User: The target is an HTH arsR-type domain-containing protein.

Target sequence: MSETVDVFSALANPTRRELLRLLLDGPRPVQELADHFDLRRPSVSEHLRVLKDAGLVGEQREGRQRYYRLRAAPLREVSDWLTPYEQFWRGRLSAFGELLDERES

Starting minibinder: DIIMNLEELAKFLKMIFSKEEFEKFKEGHRRLRERAEKEGMSALDMILGLASLVYQFEDVIEKYLEEVGNLDYDFAVDKDAGMVMRVKPKPQ

Here is the predicted structure of the unmutated complex.
Amino acid sequence: MSETVDVFSALANPTRRELLRLLLDGPRPVQELADHFDLRRPSVSEHLRVLKDAGLVGEQREGRQRYYRLRAAPLREVSDWLTPYEQFWRGRLSAFGELLDERES
Amino acid sequence: DIIMNLEELAKFLKMIFSKEEFEKFKEGHRRLRERAEKEGMSALDMILGLASLVYQFEDVIEKYLEEVGNLDYDFAVDKDAGMVMRVKPKPQ
């Protein structure tokens, strides 16, 4: 139950979305993922941990290598959950614009 | 943890962004809203688009959060409040 609460947090970060994009072609070792980004290795590992905790990637070990693979089911579940609320969210996006334009005092 | 709804987020960004940064943010939002109206974006795409827009200014936000503390941030969806920004201590 608490796992689904974190799916939005995991997806909201563009770096984590790029990590997921890299996994569309199949499982990849963590070193290959880290090399794609100009980030320190601990930062990529932390992003992968967040993705794993949200259920969006699976980790598997083969020998000394750690591989990550995409798990799409939580993404589909969140997308399906949100579909009936499209007009609500469209309204909130518009209302946010009004908040940005509010007069200063 | 500090949790900000969209009204609080707008005030927060206005407080920490320069005039130029805030105008760029508003332009980004305008483009996102136009795309949502013309292209029929899903709810997920709209939420992720707004979060991505904020993340484009992460250097400004992270500088401020470092100055006030060793803080980090992310986004979530609350069933009652909608999209929220969460500010919390960095793990270490």

Advisor: All structures and effects on binding here are a model's predictions, with no assay behind them.

User: What does p.Ser52Asp do in the binder's third helix?

Advisor: It is predicted to be tolerated, with no real gain. Binder Ser52 hydrogen-bonds to target Arg17, and aspartate turns that link into a salt bridge. The charges suit each other, but the cost of pulling water off a carboxylate may cancel the benefit. The starting design remains the parent sequence.

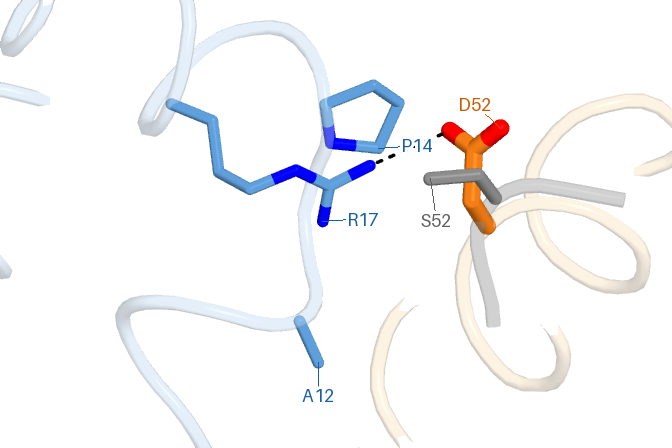
Binder p.Ser52Asp beside target Ala12, Pro14 and Arg17, with the old side chain gray, the new one orange and target residues blue. Dashes in these pictures mark polar contacts in a single prediction; a bond that most other predictions lack is treated as absent in the text.

User: And p.Leu48Tyr, in the same helix?

Advisor: This mutation is predicted to be severely damaging. Binder Leu48 rests against target Leu11, whereas the tyrosine variant cannot be placed reliably on the target. A bulky ring with a polar tip may not fit there, though there are no dependable new contacts to confirm it. Leucine stays.

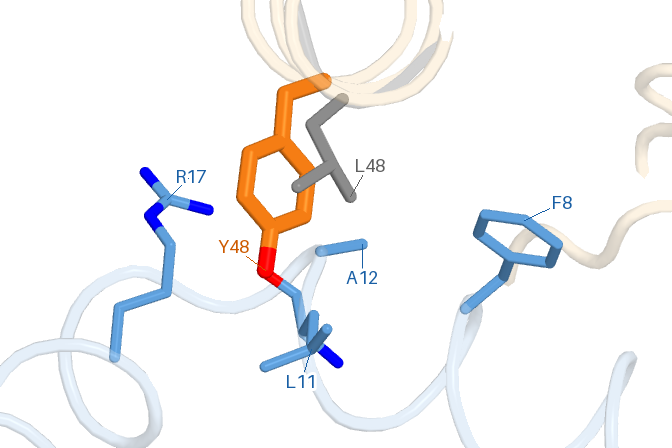
Binder p.Leu48Tyr with target Phe8, Leu11, Ala12 and Arg17.

User: What about p.Val77Phe in the binder's second strand?

Advisor: The prediction is that it is tolerated, leaving binding about the same. Binder Val77 touches target Phe8 and Trp89, and phenylalanine also reaches Trp81 and Leu82. This hydrophobic patch seems to have room for a ring, but the added contacts bring no advantage, so valine is kept.

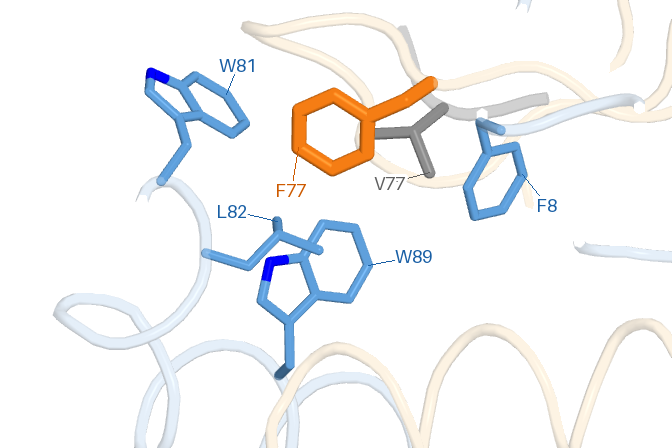
Binder p.Val77Phe among target Phe8, Trp81, Leu82 and Trp89.

User: How do p.Ala10Ile in the first helix and p.Leu50Phe in the third fare together?

Advisor: The pair is predicted to be severely damaging. Binder Ala10 lies against target Phe96 and Leu99, and binder Leu50 meets the same Phe96. With both enlarged, no trustworthy arrangement of the complex emerges. Crowding around that ring is plausible, but either mutation could be responsible. Neither is carried forward.

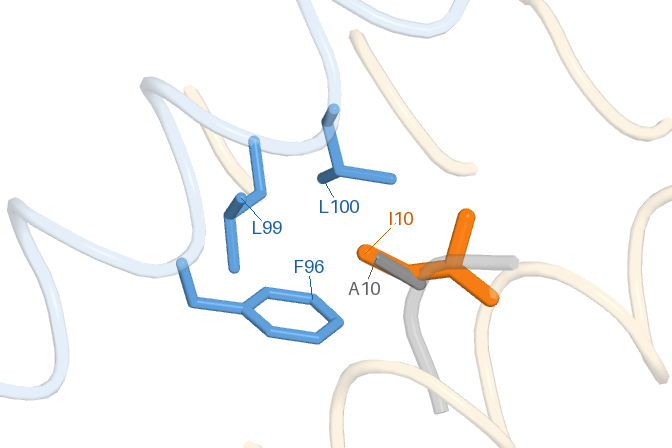
Binder p.Ala10Ile near target Phe96, Leu99 and Leu100.

User: What happens with p.Arg33Glu in the second helix plus p.Gly82Asp in the third strand?

Advisor: This variant is predicted to be strongly advantageous. Binder Arg33 simply leans on target Ser94, while glutamate also hydrogen-bonds to it and touches Leu93. Binder Gly82 only grazes target Trp89 and Arg92, while aspartate forms a salt bridge with Arg92.

Acidic side chains plausibly suit this arginine-bearing stretch of the target, although the credit cannot be divided between them. Both mutations enter the parent sequence.

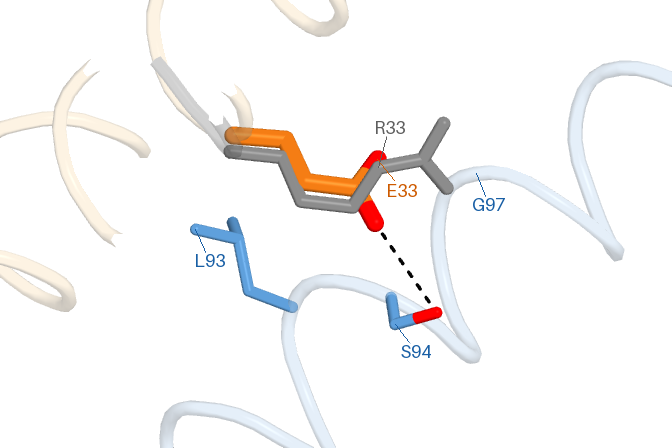
Binder p.Arg33Glu beside target Leu93, Ser94 and Gly97.

User: On that parent sequence, what does p.His29Leu do in the second helix?

Advisor: It is predicted to be tolerated and essentially neutral. Binder His29 hydrogen-bonds to the backbone of target Leu93 and contacts Leu93, Phe96 and Leu100. Leucine keeps only Phe96, and binder Glu33 loses its hold on target Ser94. The contacts do not explain why these losses cost so little. Histidine is retained.

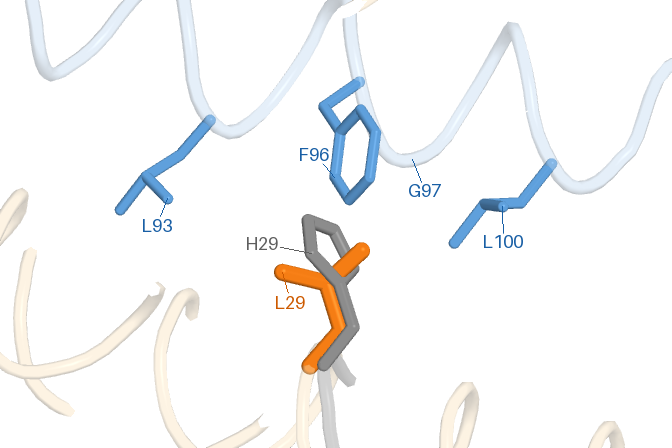
Binder p.His29Leu with target Leu93, Phe96, Gly97 and Leu100.

User: And p.Lys14Asn in the first helix?

Advisor: Asparagine is predicted to be tolerated, making little difference. Binder Lys14 hydrogen-bonds to the backbone of target Glu102, and the shorter side chain finds no lasting partner. That bond, to a loop near the target's end, probably contributes little. The parent sequence is unchanged.

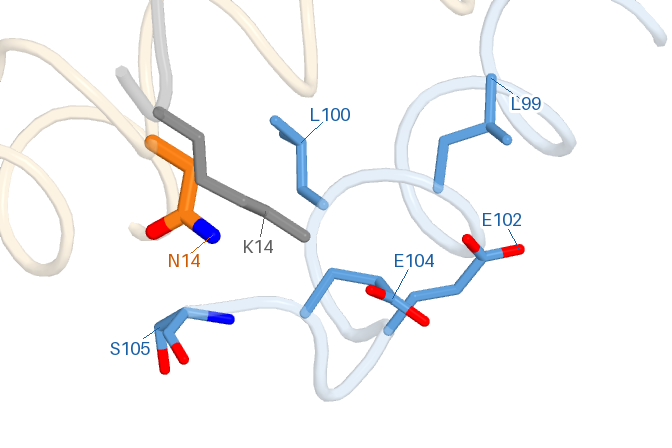
Binder p.Lys14Asn near target Leu99, Leu100 and Glu102.

User: What about p.Leu50Phe with p.Ala81Gly, in the third helix and third strand?

Advisor: Together they are predicted to be damaging. At binder position 50, phenylalanine keeps target Phe96 but trades Trp89 for Leu93. At position 81, glycine preserves the backbone hydrogen bond to target Trp89 but loses alanine's contact with Tyr85. Binder Glu33 also lets go of target Ser94. Either mutation might disturb the fit, and both are dropped.

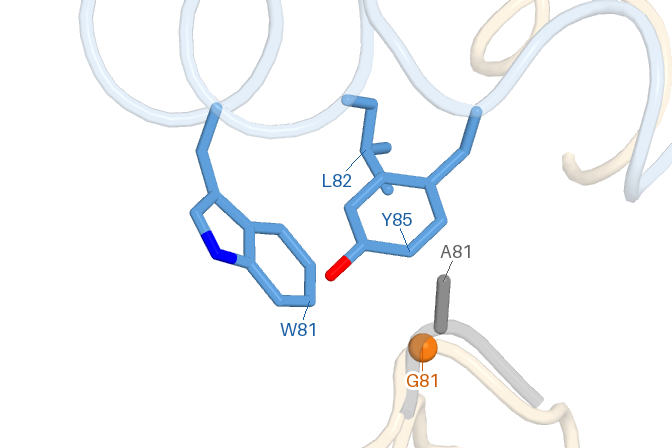
Binder p.Ala81Gly beside target Trp81, Leu82 and Tyr85.

User: How does p.Lys26Glu in the second helix do alongside p.Leu48Ser?

Advisor: A damaging effect is predicted. Binder Lys26 touches target Leu100 and forms a salt bridge with Asp101, so glutamate puts like charges side by side. Binder Leu48, which in this parent sequence nestles among target Phe8, Leu11, Ala12 and Arg17, becomes a serine that scarcely reaches Phe8 and Arg17. Repulsion and lost packing may both contribute, and neither mutation is kept.

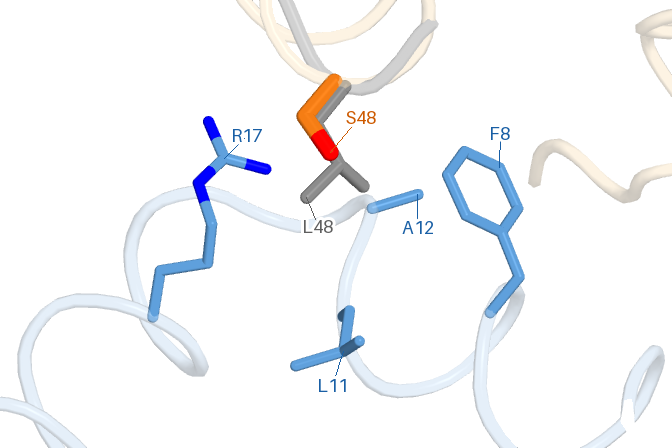
Binder p.Leu48Ser with target Phe8, Leu11, Ala12 and Arg17.

User: What does p.Leu48Ile do alone?

Advisor: It is predicted to be damaging. Isoleucine holds on to target Leu11 and Arg17 but loses Phe8 and Ala12. It matches leucine in size and is similarly hydrophobic, so shape is the likely cause: it branches closer to the backbone and fills the space differently. Binder Leu48 remains.

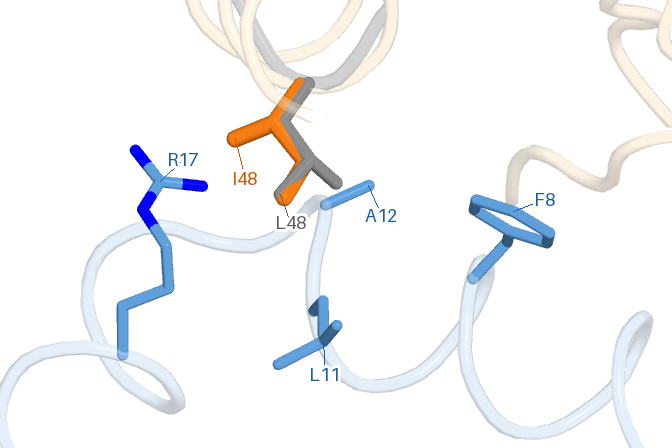
Binder p.Leu48Ile among target Phe8, Leu11, Ala12 and Arg17.

User: And p.Leu48Ser combined with p.Asp82Thr?

Advisor: This combination is predicted to be severely damaging. Of leucine's target partners, binder Ser48 keeps only Arg17. Binder Thr82, being uncharged, gives up the salt bridge to target Arg92 and merely brushes Phe88, Trp89 and Arg92. Weakening two separate parts of the interface may explain the size of the loss. The parent sequence stands.

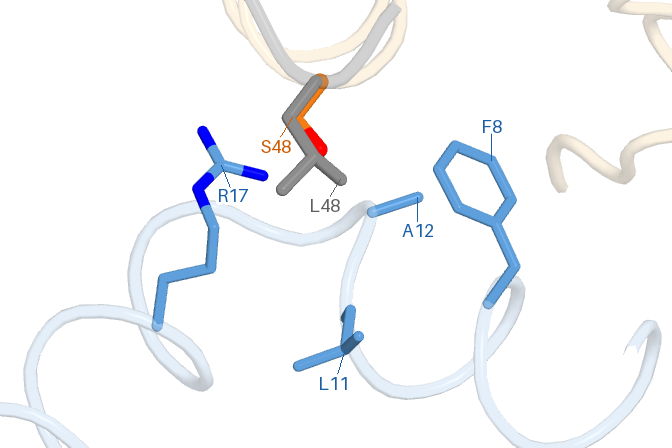
Binder p.Leu48Ser facing target Phe8, Leu11, Ala12 and Arg17.

User: What about p.Ile47Met in the third helix?

Advisor: Methionine is predicted to be advantageous. Both side chains contact target Phe8, Leu82 and Trp89, and binder Ala43 actually loses touch with target Leu82, so the contacts alone do not explain the gain. Perhaps the longer, flexible, unbranched chain settles more comfortably between the aromatic rings. Met47 joins the parent sequence.

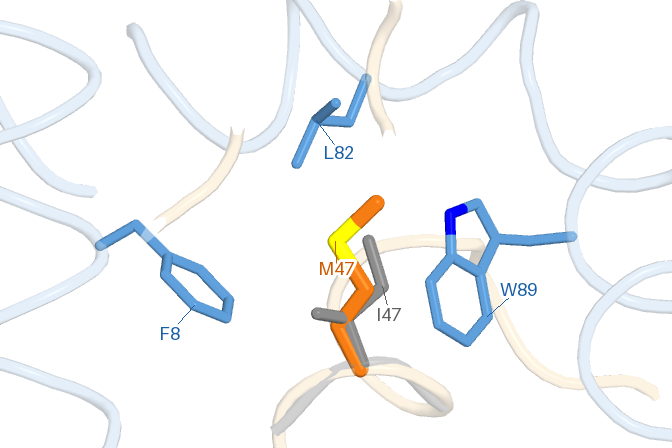
Binder p.Ile47Met among target Phe8, Leu82 and Trp89.

User: How do p.Leu44Trp in the third helix and p.Asp74Thr in the second strand fare?

Advisor: They are predicted to be severely damaging. Binder Leu44 sits against target Phe8, Ser79 and Leu82, while binder Asp74 hardly meets target Ser9. The variant's position on the target is too uncertain to assign contacts. An oversized tryptophan is a reasonable suspect, but its effect is not isolated. Both mutations are discarded.

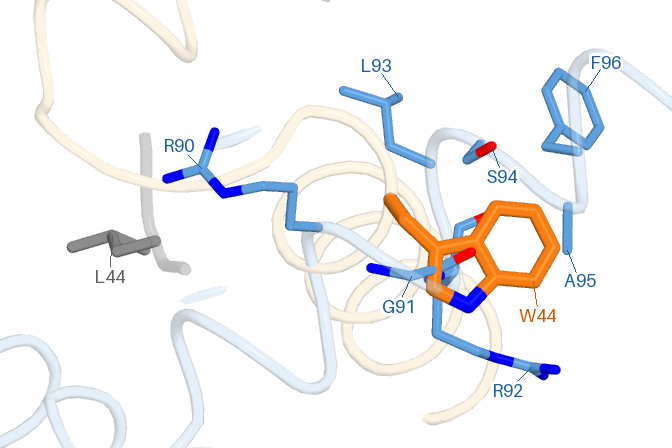
Binder p.Leu44Trp, with the variant overlaid on the parent's pose and target residues Arg90 through Phe96 drawn.

User: What happens with p.Phe22Leu in the second helix plus p.Met47Ile?

Advisor: The variant is predicted to be damaging. Binder Phe22 rests on target Leu100, which the smaller leucine only skims. Binder Ile47 still meets target Phe8, Leu82 and Trp89, but it undoes the earlier favorable mutation. That reversal could account for the loss, so the cost at position 22 is uncertain. Phe22 and Met47 stay.

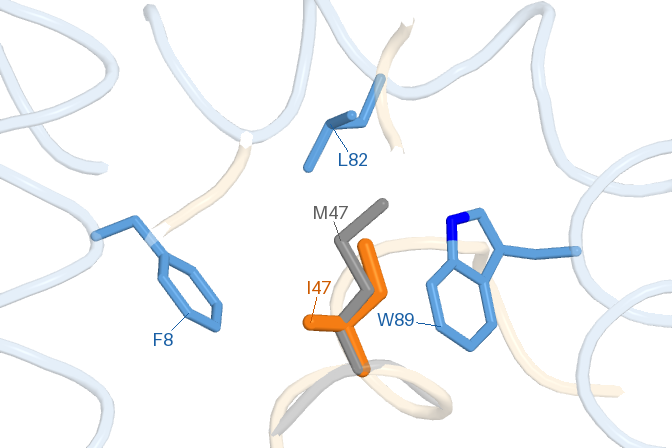
Binder p.Met47Ile with target Phe8, Leu82 and Trp89.

User: And p.Ala51Met in the third helix?

Advisor: Here the predicted effect is severely damaging. Binder Ala51 touches target Ala12, and methionine finds no additional partner, while binder Leu48 and Met83 both lose target Phe8. A long side chain probably props apart surfaces that alanine lets approach closely. Alanine is kept.

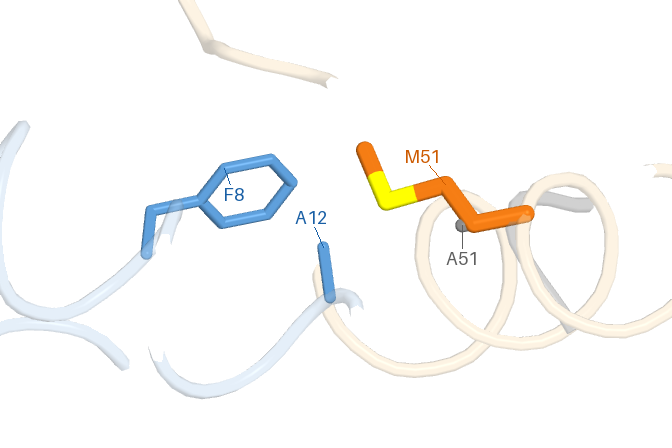
Binder p.Ala51Met beside target Phe8 and Ala12.

User: What does p.Ser52Asp do when paired with p.Ala81Gly?

Advisor: The pair is predicted to be damaging. Binder Asp52 again replaces a hydrogen bond to target Arg17 with a salt bridge. Binder Gly81 keeps its backbone bond to target Trp89 but loses Tyr85, and binder Tyr55 slips off target Ala12. Since p.Ser52Asp alone is neutral in the starting design, suspicion falls on glycine, which removes a methyl group and may loosen the strand. Neither mutation is adopted.

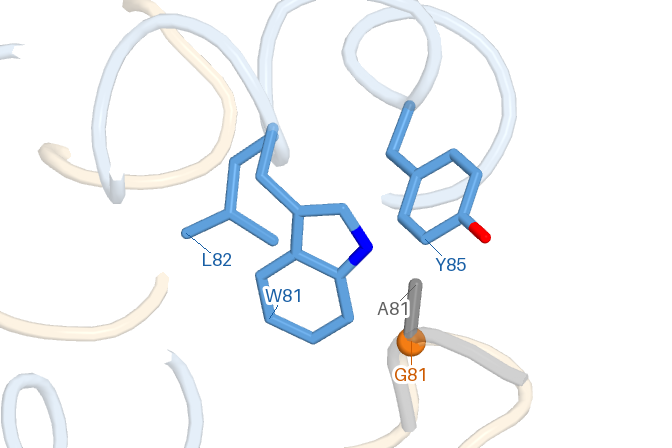
Binder p.Ala81Gly near target Trp81, Leu82 and Tyr85.

User: What about p.Leu48Val?

Advisor: Valine is predicted to be damaging. In the current parent sequence, binder Leu48 contacts target Phe8, Leu11 and Arg17, and valine loses Leu11. It is shorter and, like isoleucine, branches near the backbone, again suggesting that leucine's reach and shape matter. Leucine stays.

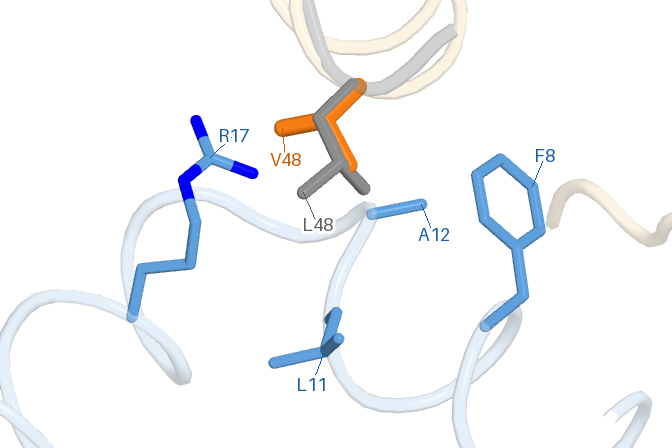
Binder p.Leu48Val with target Phe8, Leu11, Ala12 and Arg17.

User: Which design is best overall?

Advisor: The one carrying p.Arg33Glu, p.Ile47Met and p.Gly82Asp. Together they are predicted to be strongly advantageous over the start, and the interface is modelled with confidence.

Its sequence: DIIMNLEELAKFLKMIFSKEEFEKFKEGHRRLEERAEKEGMSALDMMLGLASLVYQFEDVIEKYLEEVGNLDYDFAVDKDADMVMRVKPKPQ

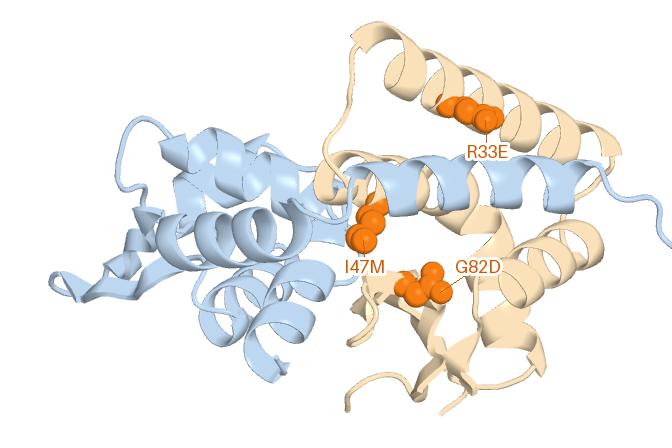
The whole final complex, with the target pale blue, the binder pale orange and side chains that differ from the start as orange spheres.

User: What does this target want from a binder?

Advisor: The predictions favor a closely fitted hydrophobic face on the binder's third helix. Leu44 and Met47 cover target Phe8 and Leu82, with methionine also meeting Trp89 and preferred to isoleucine. Binder position 48 favors leucine over tyrosine, isoleucine and valine, and position 51 favors small alanine over methionine opposite target Ala12. Binder Ala10, Phe22 and Leu50 help cover a second hydrophobic patch around target Phe96, Leu99 and Leu100, and binder Ala81 meets target Tyr85, although support for keeping these comes only from paired mutations.

Around that core, the predictions favor matched polar partners: binder Glu33 and Asp82, taken together, for target Ser94 and Arg92, and probably a positive residue at binder position 26 for target Asp101. Binder positions 14, 29, 52 and 77 accept the single mutations tried without improving, so an extra contact or salt bridge is no guarantee of a gain.

The predictions argue against added bulk at binder positions 48 and 51, and against shortening or reshaping Leu48. Less certainly, they also disfavor larger residues at positions 10, 44 and 50, glycine at 81, losing the charge at 82, and an acid facing target Asp101.